Biochemist: The target is the PRC barrel domain of ribosome maturation factor RimM from Campylobacter concisus: KDEFFQFDIIGLKVVENGEILGIVEDIQDNFANSLLYIKTDEVLIAAGKPKNFYIPYLERFIESVNLDSGEILVKGARDI

The starting binder is a nanobody, numbered sequentially along its chain: EVQLVESGGGLVQAGGSLRLSCVASGITIANNEMAWYRQPPGNERDWVATILEDFIAYADSVKGRFTVSRDNAKNTLYLQMNSLEPEDTATYYCWDHKYNIWGQGTLVTVSS

This is the structural model for those sequences.
Amino acid sequence: KDEFFQFDIIGLKVVENGEILGIVEDIQDNFANSLLYIKTDEVLIAAGKPKNFYIPYLERFIESVNLDSGEILVKGARDI
Amino acid sequence: EVQLVESGGGLVQAGGSLRLSCVASGITIANNEMAWYRQPPGNERDWVATILEDFIAYADSVKGRFTVSRDNAKNTLYLQMNSLEPEDTATYYCWDHKYNIWGQGTLVTVSS
């Protein structure tokens, strides 16, 4: 288990194409997958999204993690 | 037109079981993130369970009693609810993440 890596990701702002999707609230980890539990941004909730959703922590969805800026850049994750 | 329709709700005694269905039309749900939510009378809509590909997650309050599943051939999401308690009384909604659509809901009432 990579506690350092998971600890660093909780609290990061999730951004796709300049749009804030939410904040990483928790990580569920198992042998096969890590899923980011996202607290949905208030703008998206107002547009009808629920208060939370999941993004798989996989290269096809994760573009980069920037701890200095506090952001995780995602791709193809707005509409999983 | 893209649509989700829940069914299977009703009145049941505490300790009983119900199986909810969410039938999708106009879209294929096979790999989409989908979830069940519930709204108790006079309260906010609360998360119940999520299925995303092979990953499944449950709220602590339903873990061990509820089972979410998906039948791709029928384009249907299910929620099997066992050992029902009066606190499970709510309108149950399905949600599809990819299209950001909700069903109209199905009412579950659990009497003591």
């Amino acid at each position: 288990k990579d506690e350092f890596f998971q600890f660093d990701i909780i609290g990061l702002k999730v951004v796709e194409n300049g749009e804030i999707l939410g904040i990483v609230e928790d990580i569920q980890d198992n042998f096969a997958n890590s899923l980011l539990y996202i607290k949905t941004d208030e703008v998206l909730i107002a547009a009808g999204k629920p208060k939370n959703f999941y993004i798989p922590y996989l290269e096809r969805f994760i573009e980069s993690v920037n701890l200095d800026s506090g952001e995780i850049l995602v791709k193809g994750a707005r509409d999983i | 037109e893209v649509q989700l329709v829940e069914s299977g709700g009703g009145l049941v005694q505490a300790g009983g079981s119900l199986r909810l269905s969410c039938v999708a039309s106009g879209i294929t749900i096979a790999n989409n993130e989908m979830a069940w939510y519930r709204q108790p009378p006079g309260n906010e809509r609360d998360w119940v369970a999520t299925i995303l590909e092979d990953f499944i997650a449950y709220a602590d309050s339903v873990k061990g009693r509820f089972t979410v599943s998906r039948d791709n051939a029928k384009n249907t999401l299910y929620l099997q609810m066992n050992s029902l308690e009066p606190e499970d009384t709510a309108t149950y909604y399905c949600w599809d993440h990819k299209y950001n659509i909700w069903g109209q809901g199905t009412l579950v009432t659990v009497s003591s």

How does it sit?

Structural biologist: Every structure and binding outcome here is computed from a modelled interface, not measured. The binder's framework and CDR3 cover the target's loop from Ala47 to Lys51, with Glu44 and Asp46 forming salt bridges to that lysine. Binder Glu33, Trp47, Thr50 and Ala57 surround target Tyr54, while CDR2 and CDR3 both reach the target's last residue, Ile80.

Biochemist: Binder Phe55 rests on target Leu35, while binder His97 touches target Phe53 and hydrogen-bonds to Lys49 and the Arg78 backbone. Does Phe55Leu/His97Gln help or harm?

Structural biologist: It harms predicted binding greatly. No reliable pose emerges, and this step cannot separate the two mutations.

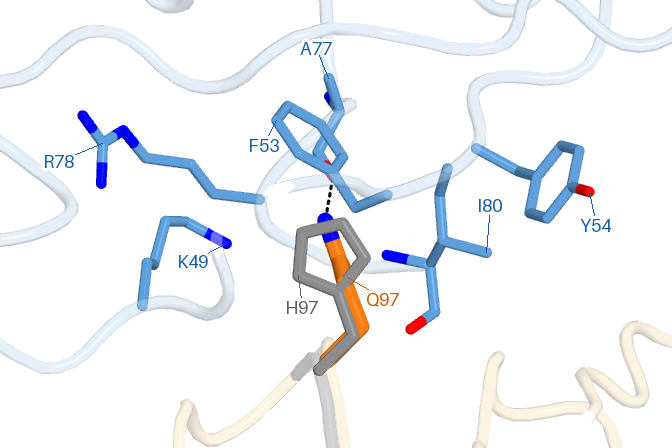
His97Gln near target Lys49, Phe53 and Arg78, with the old side chain gray, the new one orange and target residues blue. Throughout, dashed lines are the polar contacts of just the one model drawn; the text counts only contacts that most of the models share.

Biochemist: Is binding enhanced by His97Tyr alone, at that same site beside target Phe53?

Structural biologist: No, predicted binding is diminished. The pose is uncertain, but the larger ring may suit this spot poorly.

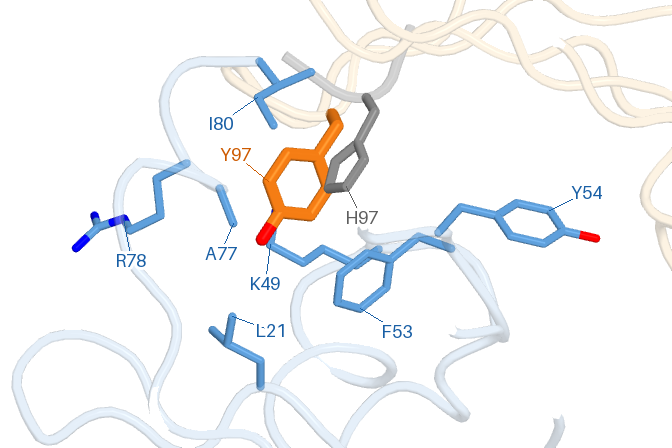
His97Tyr near target Lys49, Phe53 and Arg78.

Biochemist: Binder Glu33 hydrogen-bonds to the backbones of target Tyr54 and Ile80, and binder Glu53 pairs with target Arg60. Does Glu33Trp/Glu53Asp improve recognition?

Structural biologist: No, predicted recognition worsens, with no dependable placement. Tryptophan may crowd Tyr54, or the shorter aspartate may fall short of Arg60.

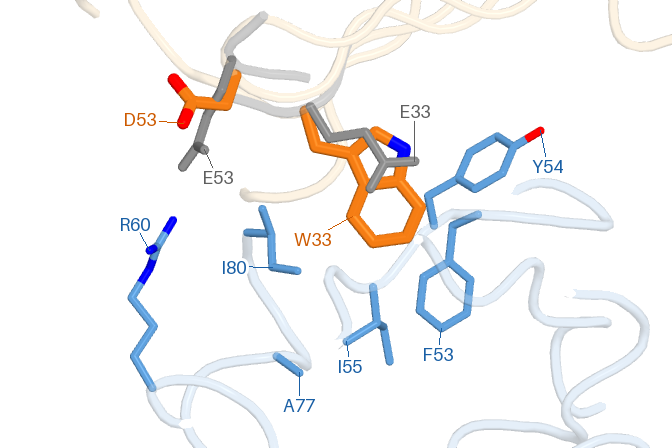
Glu33Trp/Glu53Asp laid onto the earlier design's pose, near target Tyr54, Arg60 and Ile80.

Biochemist: Glu33Gln/Ile56Leu changes that glutamate again, plus a binder isoleucine with no steady contact. Help or harm?

Structural biologist: It helps predicted binding and becomes the best design so far. Gln33 keeps the Tyr54 hydrogen bond and packing, and Leu56 grazes target Asn30 and Leu35. Binder residues 33 and 98 lose their backbone bonds to Ile80, while His97 now lies against it. A neutral amide may suit a backbone partner better than a charge does, though neither mutation is isolated.

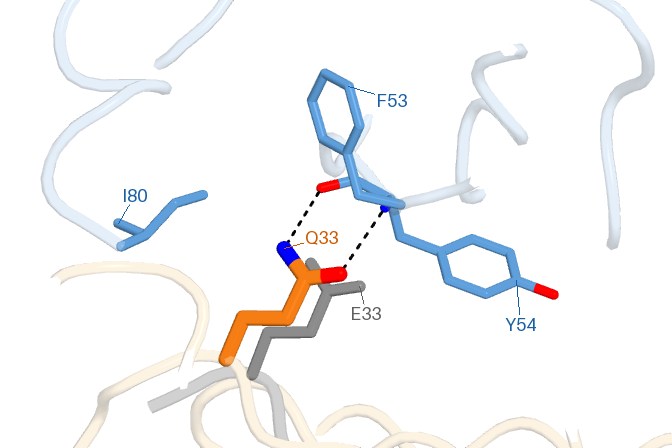
Glu33Gln near target Phe53, Tyr54 and Ile80.

Biochemist: In that design, binder Phe55 touches target Asn33, Leu35, Pro56 and Leu58. Is binding enhanced by Phe55Leu?

Structural biologist: No, predicted binding is greatly diminished. Leucine touches Asn30 and Leu35 but misses the rest, and binder Trp95 leaves target Phe53. The shorter, branched side chain probably cannot span this patch.

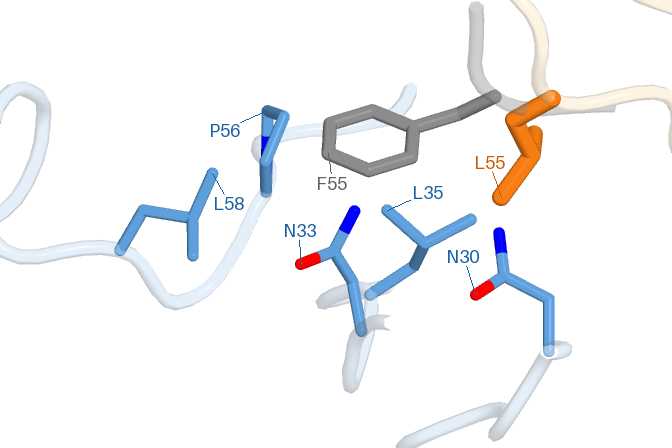
Phe55Leu near target Asn30, Leu35, Pro56 and Leu58.

Biochemist: Binder Leu52 lies against target Tyr54, Pro56 and Ile80. Does Leu52Ala/Phe55Lys, changing it and that phenylalanine, improve recognition?

Structural biologist: No, modelled recognition worsens. Ala52 only brushes target Leu35, and Lys55 keeps just Asn33 and Leu35. Binder Arg45 and Glu53 gain contacts, but these apparently cannot replace the lost hydrophobic packing.

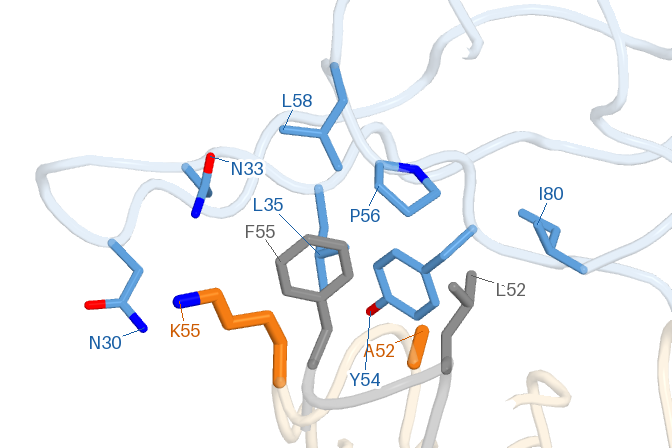
Leu52Ala/Phe55Lys near target Leu35, Tyr54, Pro56 and Ile80.

Biochemist: Binder Ala57 touches target Tyr54, and binder Lys98 touches target Asp79. Does Ala57Leu/Lys98Phe help or harm?

Structural biologist: It harms predicted binding badly, and the binder finds no convincing position. Leucine may crowd Tyr54, and phenylalanine removes a positive charge beside an acid; either could matter.

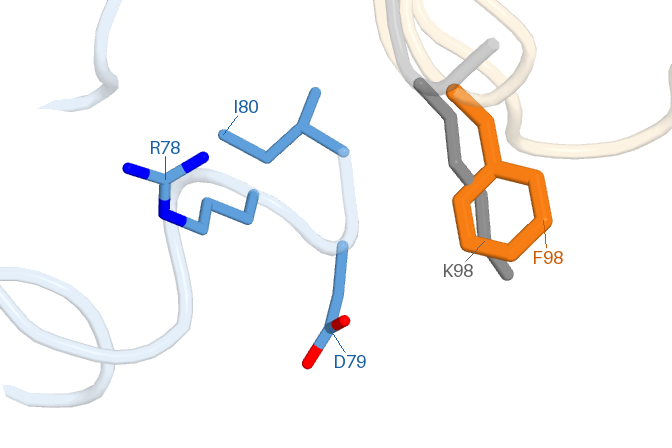
Lys98Phe near target Arg78, Asp79 and Ile80.

Biochemist: Is binding enhanced by Leu52Ala/Leu56Arg? Binder Leu52 covers target Tyr54, Pro56 and Ile80, whereas Leu56 only skims Asn30 and Leu35.

Structural biologist: No, computed binding drops steeply, leaving no trustworthy pose. Both alanine variants fare poorly, which suggests position 52 needs bulk, but each carries a second mutation.

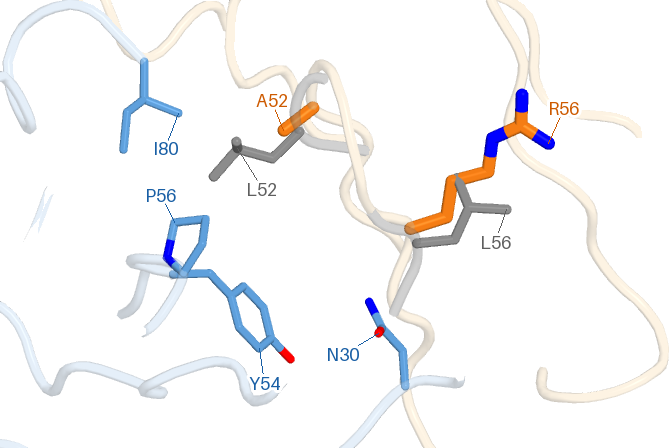
Leu52Ala/Leu56Arg near target Asn30, Tyr54, Pro56 and Ile80.

Biochemist: Binder Gln33 bonds to the target's Tyr54 backbone. Binder His97 touches target Phe53, Arg78 and Ile80, bonding to the Ile80 backbone. Does Gln33Met/His97Arg improve recognition?

Structural biologist: No, predicted recognition is far worse. The pose is unresolved, but methionine lacks glutamine's hydrogen-bonding amide, a plausible cost.

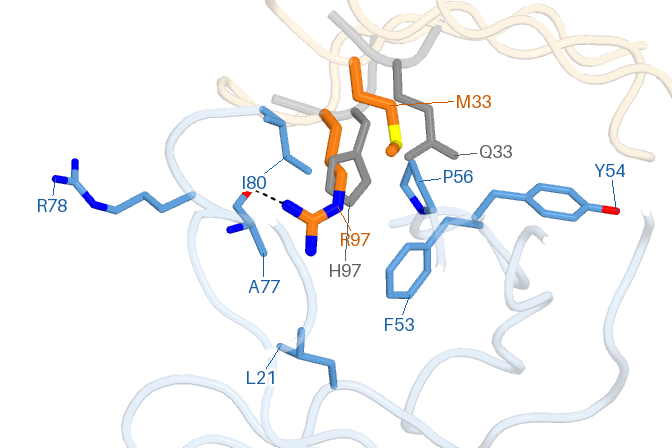
Gln33Met/His97Arg near target Phe53, Tyr54, Arg78 and Ile80.

Biochemist: Binder Glu53 pairs with target Arg60, while binder Asn100 touches target Lys49 and bonds to the Ala47 backbone. Does Glu53Phe/Asn100Pro help or harm?

Structural biologist: Neither, really: predicted binding is about the same, so the pair is not kept. The salt bridge and hydrogen bond go, but Phe53 of the binder meets target Phe61, and Pro100 stays on Lys49. New packing may offset the polar losses.

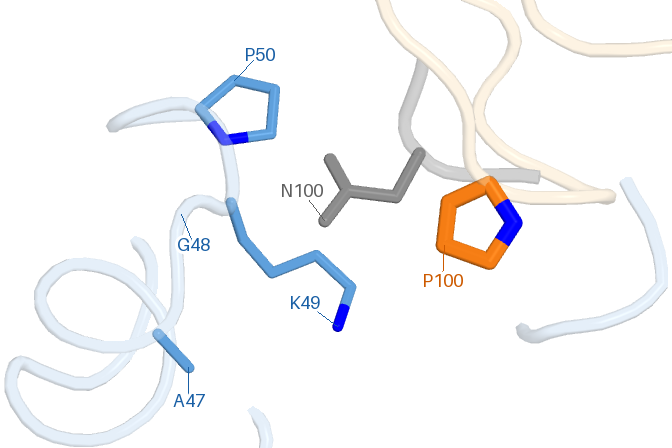
Asn100Pro near target Ala47, Gly48, Lys49 and Pro50.

Biochemist: Is binding enhanced by Leu52Ile/Phe55Met, at the two binder residues that share target Pro56?

Structural biologist: Yes, predicted binding is enhanced, making this the best design so far. Ile52 holds Pro56 and Ile80, and Met55 keeps all of phenylalanine's partners. Long, flexible and nonpolar, methionine may span the patch as leucine cannot. Still, the contacts don't explain the gain or say which mutation brings it.

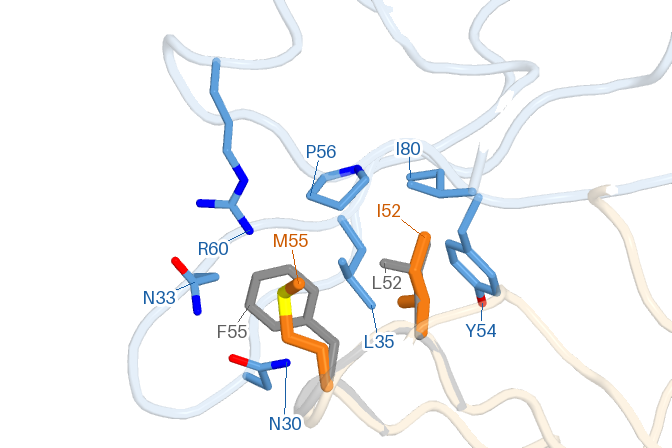
Leu52Ile/Phe55Met near target Asn33, Leu35, Pro56 and Ile80.

Biochemist: Binder His97 still sits among target Phe53, Arg78 and Ile80, with binder Lys98 on Asp79. Does His97Arg/Lys98Arg improve recognition?

Structural biologist: No, predicted recognition worsens. Arg97 touches Phe53 and bonds to the Ala77 and Ile80 backbones, and Arg98 stays on Asp79. Those contacts don't explain the decline, though a long cation may be unwelcome near target Lys49 and Arg78.

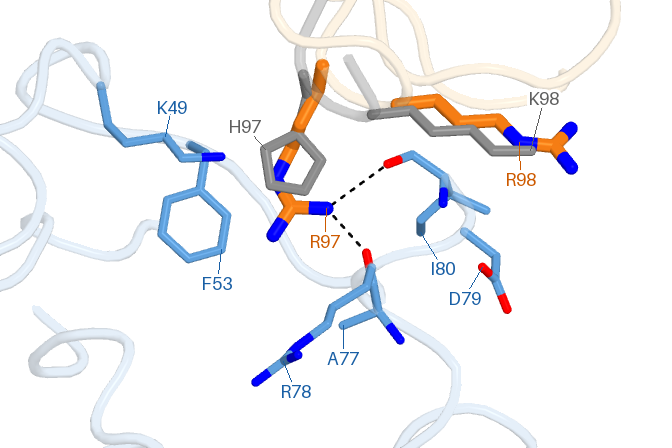
His97Arg/Lys98Arg near target Lys49, Phe53, Ala77, Asp79 and Ile80.

Biochemist: Does His97Gln alone, replacing that same ring, help or harm?

Structural biologist: It helps predicted binding and gives the new best design so far. Gln97 gives up the ring's packing but bonds to the target's Ala77 and Ile80 backbones, and binder Leu56 gains a backbone bond to target Asn30. A slim, neutral amide seems to suit this site. The first step's loss therefore probably reflects Phe55Leu, although the background differs.

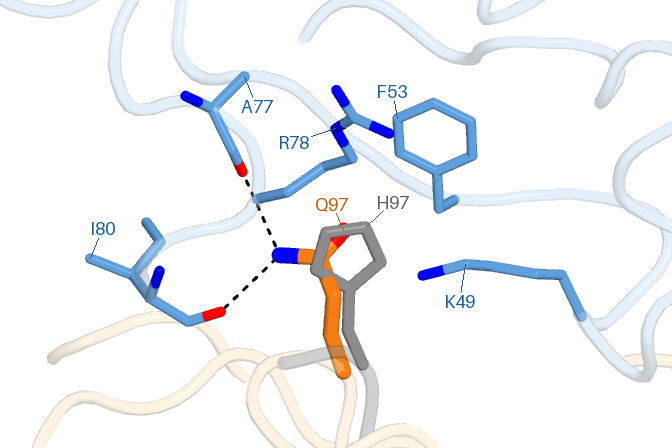
His97Gln near target Phe53, Ala77, Arg78 and Ile80.

Biochemist: Binder Gln33 both touches target Tyr54 and bonds to its backbone. Is binding enhanced by Gln33Leu?

Structural biologist: No, predicted binding is sharply diminished. Leucine touches Tyr54 and Ile80 but cannot make that bond, and binder Tyr37 and Trp47 loosen from target Asn52. Despite new bonds from binder Lys98 and Asn100, the target's backbone appears to need a polar partner here.

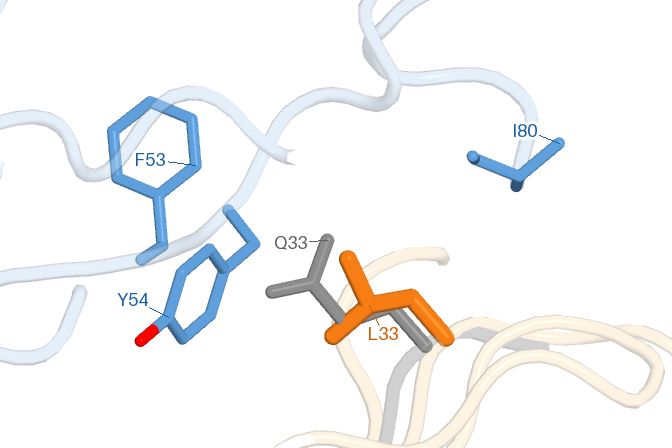
Gln33Leu near target Phe53, Tyr54 and Ile80.

Biochemist: Binder Thr50 touches target Tyr54, and binder Trp95 covers target Pro50 and Phe53. Does Thr50Ser/Trp95Gly improve recognition?

Structural biologist: No, modelled recognition is much worse, with no credible pose. Both mutations remove packing surface, and losing the whole indole probably leaves a cavity.

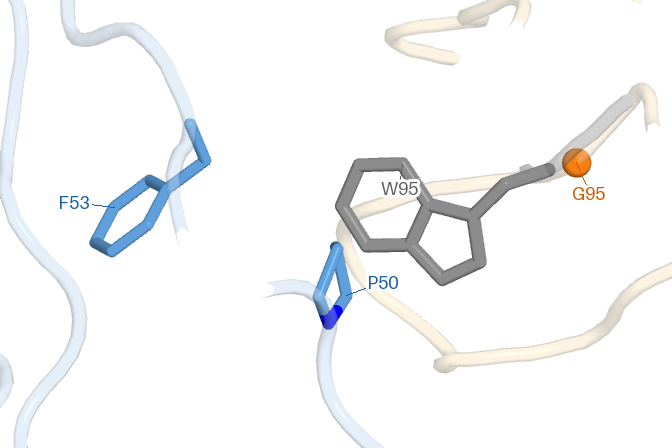
Trp95Gly laid onto the earlier design's pose, near target Pro50 and Phe53.

Biochemist: Leu56Asn/Trp95Met changes that tryptophan and the binder leucine whose backbone bonds to target Gln28 and Asn30. Help or harm?

Structural biologist: It harms predicted binding greatly. Asn56 only grazes target Asn30 and Leu35, and Met95 keeps Pro50 but loses Phe53. Binder Tyr37 and Gln97 each lose a hydrogen bond too. A broad ring at 95 may brace the interface, but the mutations aren't separated.

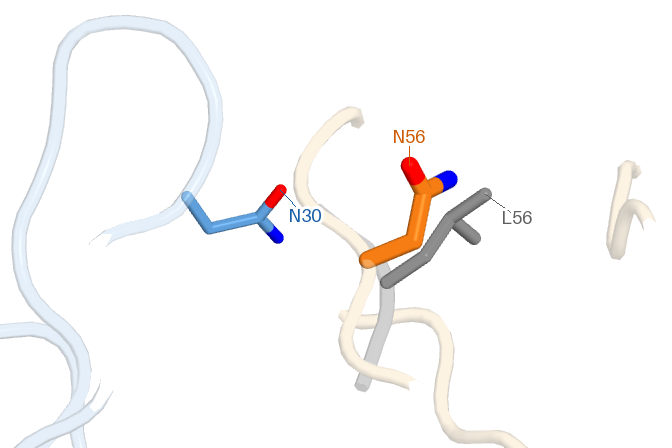
Leu56Asn near target Asn30.

Biochemist: Binder Gln97 bonds to the target's Ala77 and Ile80 backbones, and binder Asn100 touches Lys49. Is binding enhanced by Gln97Ile/Asn100Tyr?

Structural biologist: No, predicted binding is far weaker. Ile97 touches target Phe53 and Ile80, Tyr100 bonds to Lys49 and Arg78, and binder Trp95 slips off Phe53. The new contacts probably cannot repay the lost backbone bonds.

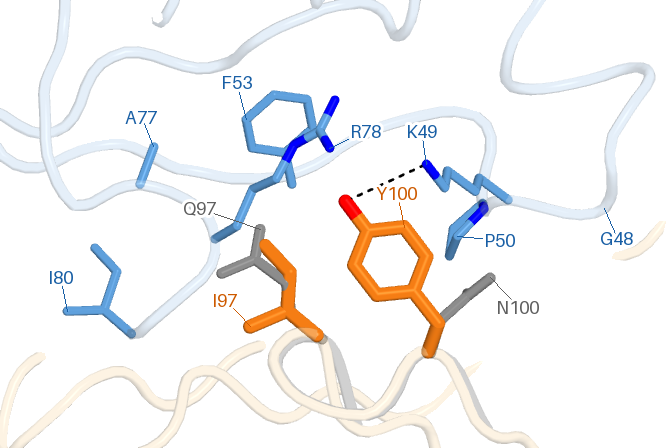
Gln97Ile/Asn100Tyr near target Lys49, Phe53, Arg78 and Ile80.

Biochemist: Which design is best overall?

Structural biologist: The one carrying Glu33Gln/Leu52Ile/Phe55Met/Ile56Leu/His97Gln, with a confidently modelled interface and far better predicted binding than the start: EVQLVESGGGLVQAGGSLRLSCVASGITIANNQMAWYRQPPGNERDWVATIIEDMLAYADSVKGRFTVSRDNAKNTLYLQMNSLEPEDTATYYCWDQKYNIWGQGTLVTVSS

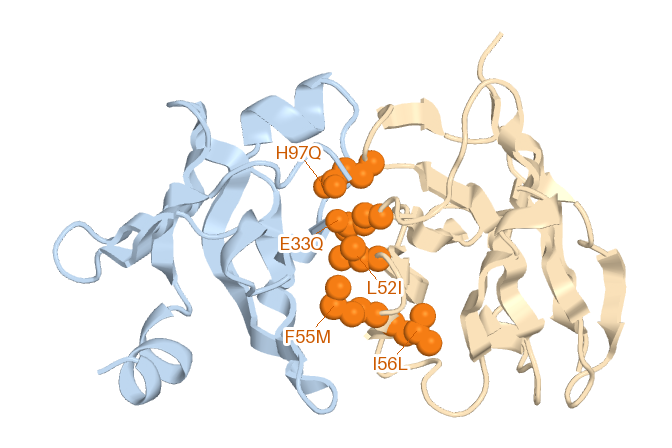
The final complex, with the target pale blue, the binder pale orange and side chains that differ from the start as orange spheres.

Biochemist: What does this target want from a binder?

Structural biologist: The predictions favor neutral amides at binder positions 33 and 97, bonding to the target's backbone at Tyr54, Ala77 and Ile80. They favor nonpolar bulk at 52 and a long nonpolar side chain at 55, around target Pro56. Binder Trp95, Tyr37, Trp47 and Trp102 line the target's stretch from Gly48 to Tyr54, though only Trp95 is varied. Positions 53 and 100 look more tolerant.

The clearest things to avoid are leucine at 33 or 55 and tyrosine at 97. From paired mutations only, the predictions also disfavor shrinking 52 or 95, enlarging 57, and placing arginine or isoleucine at 97.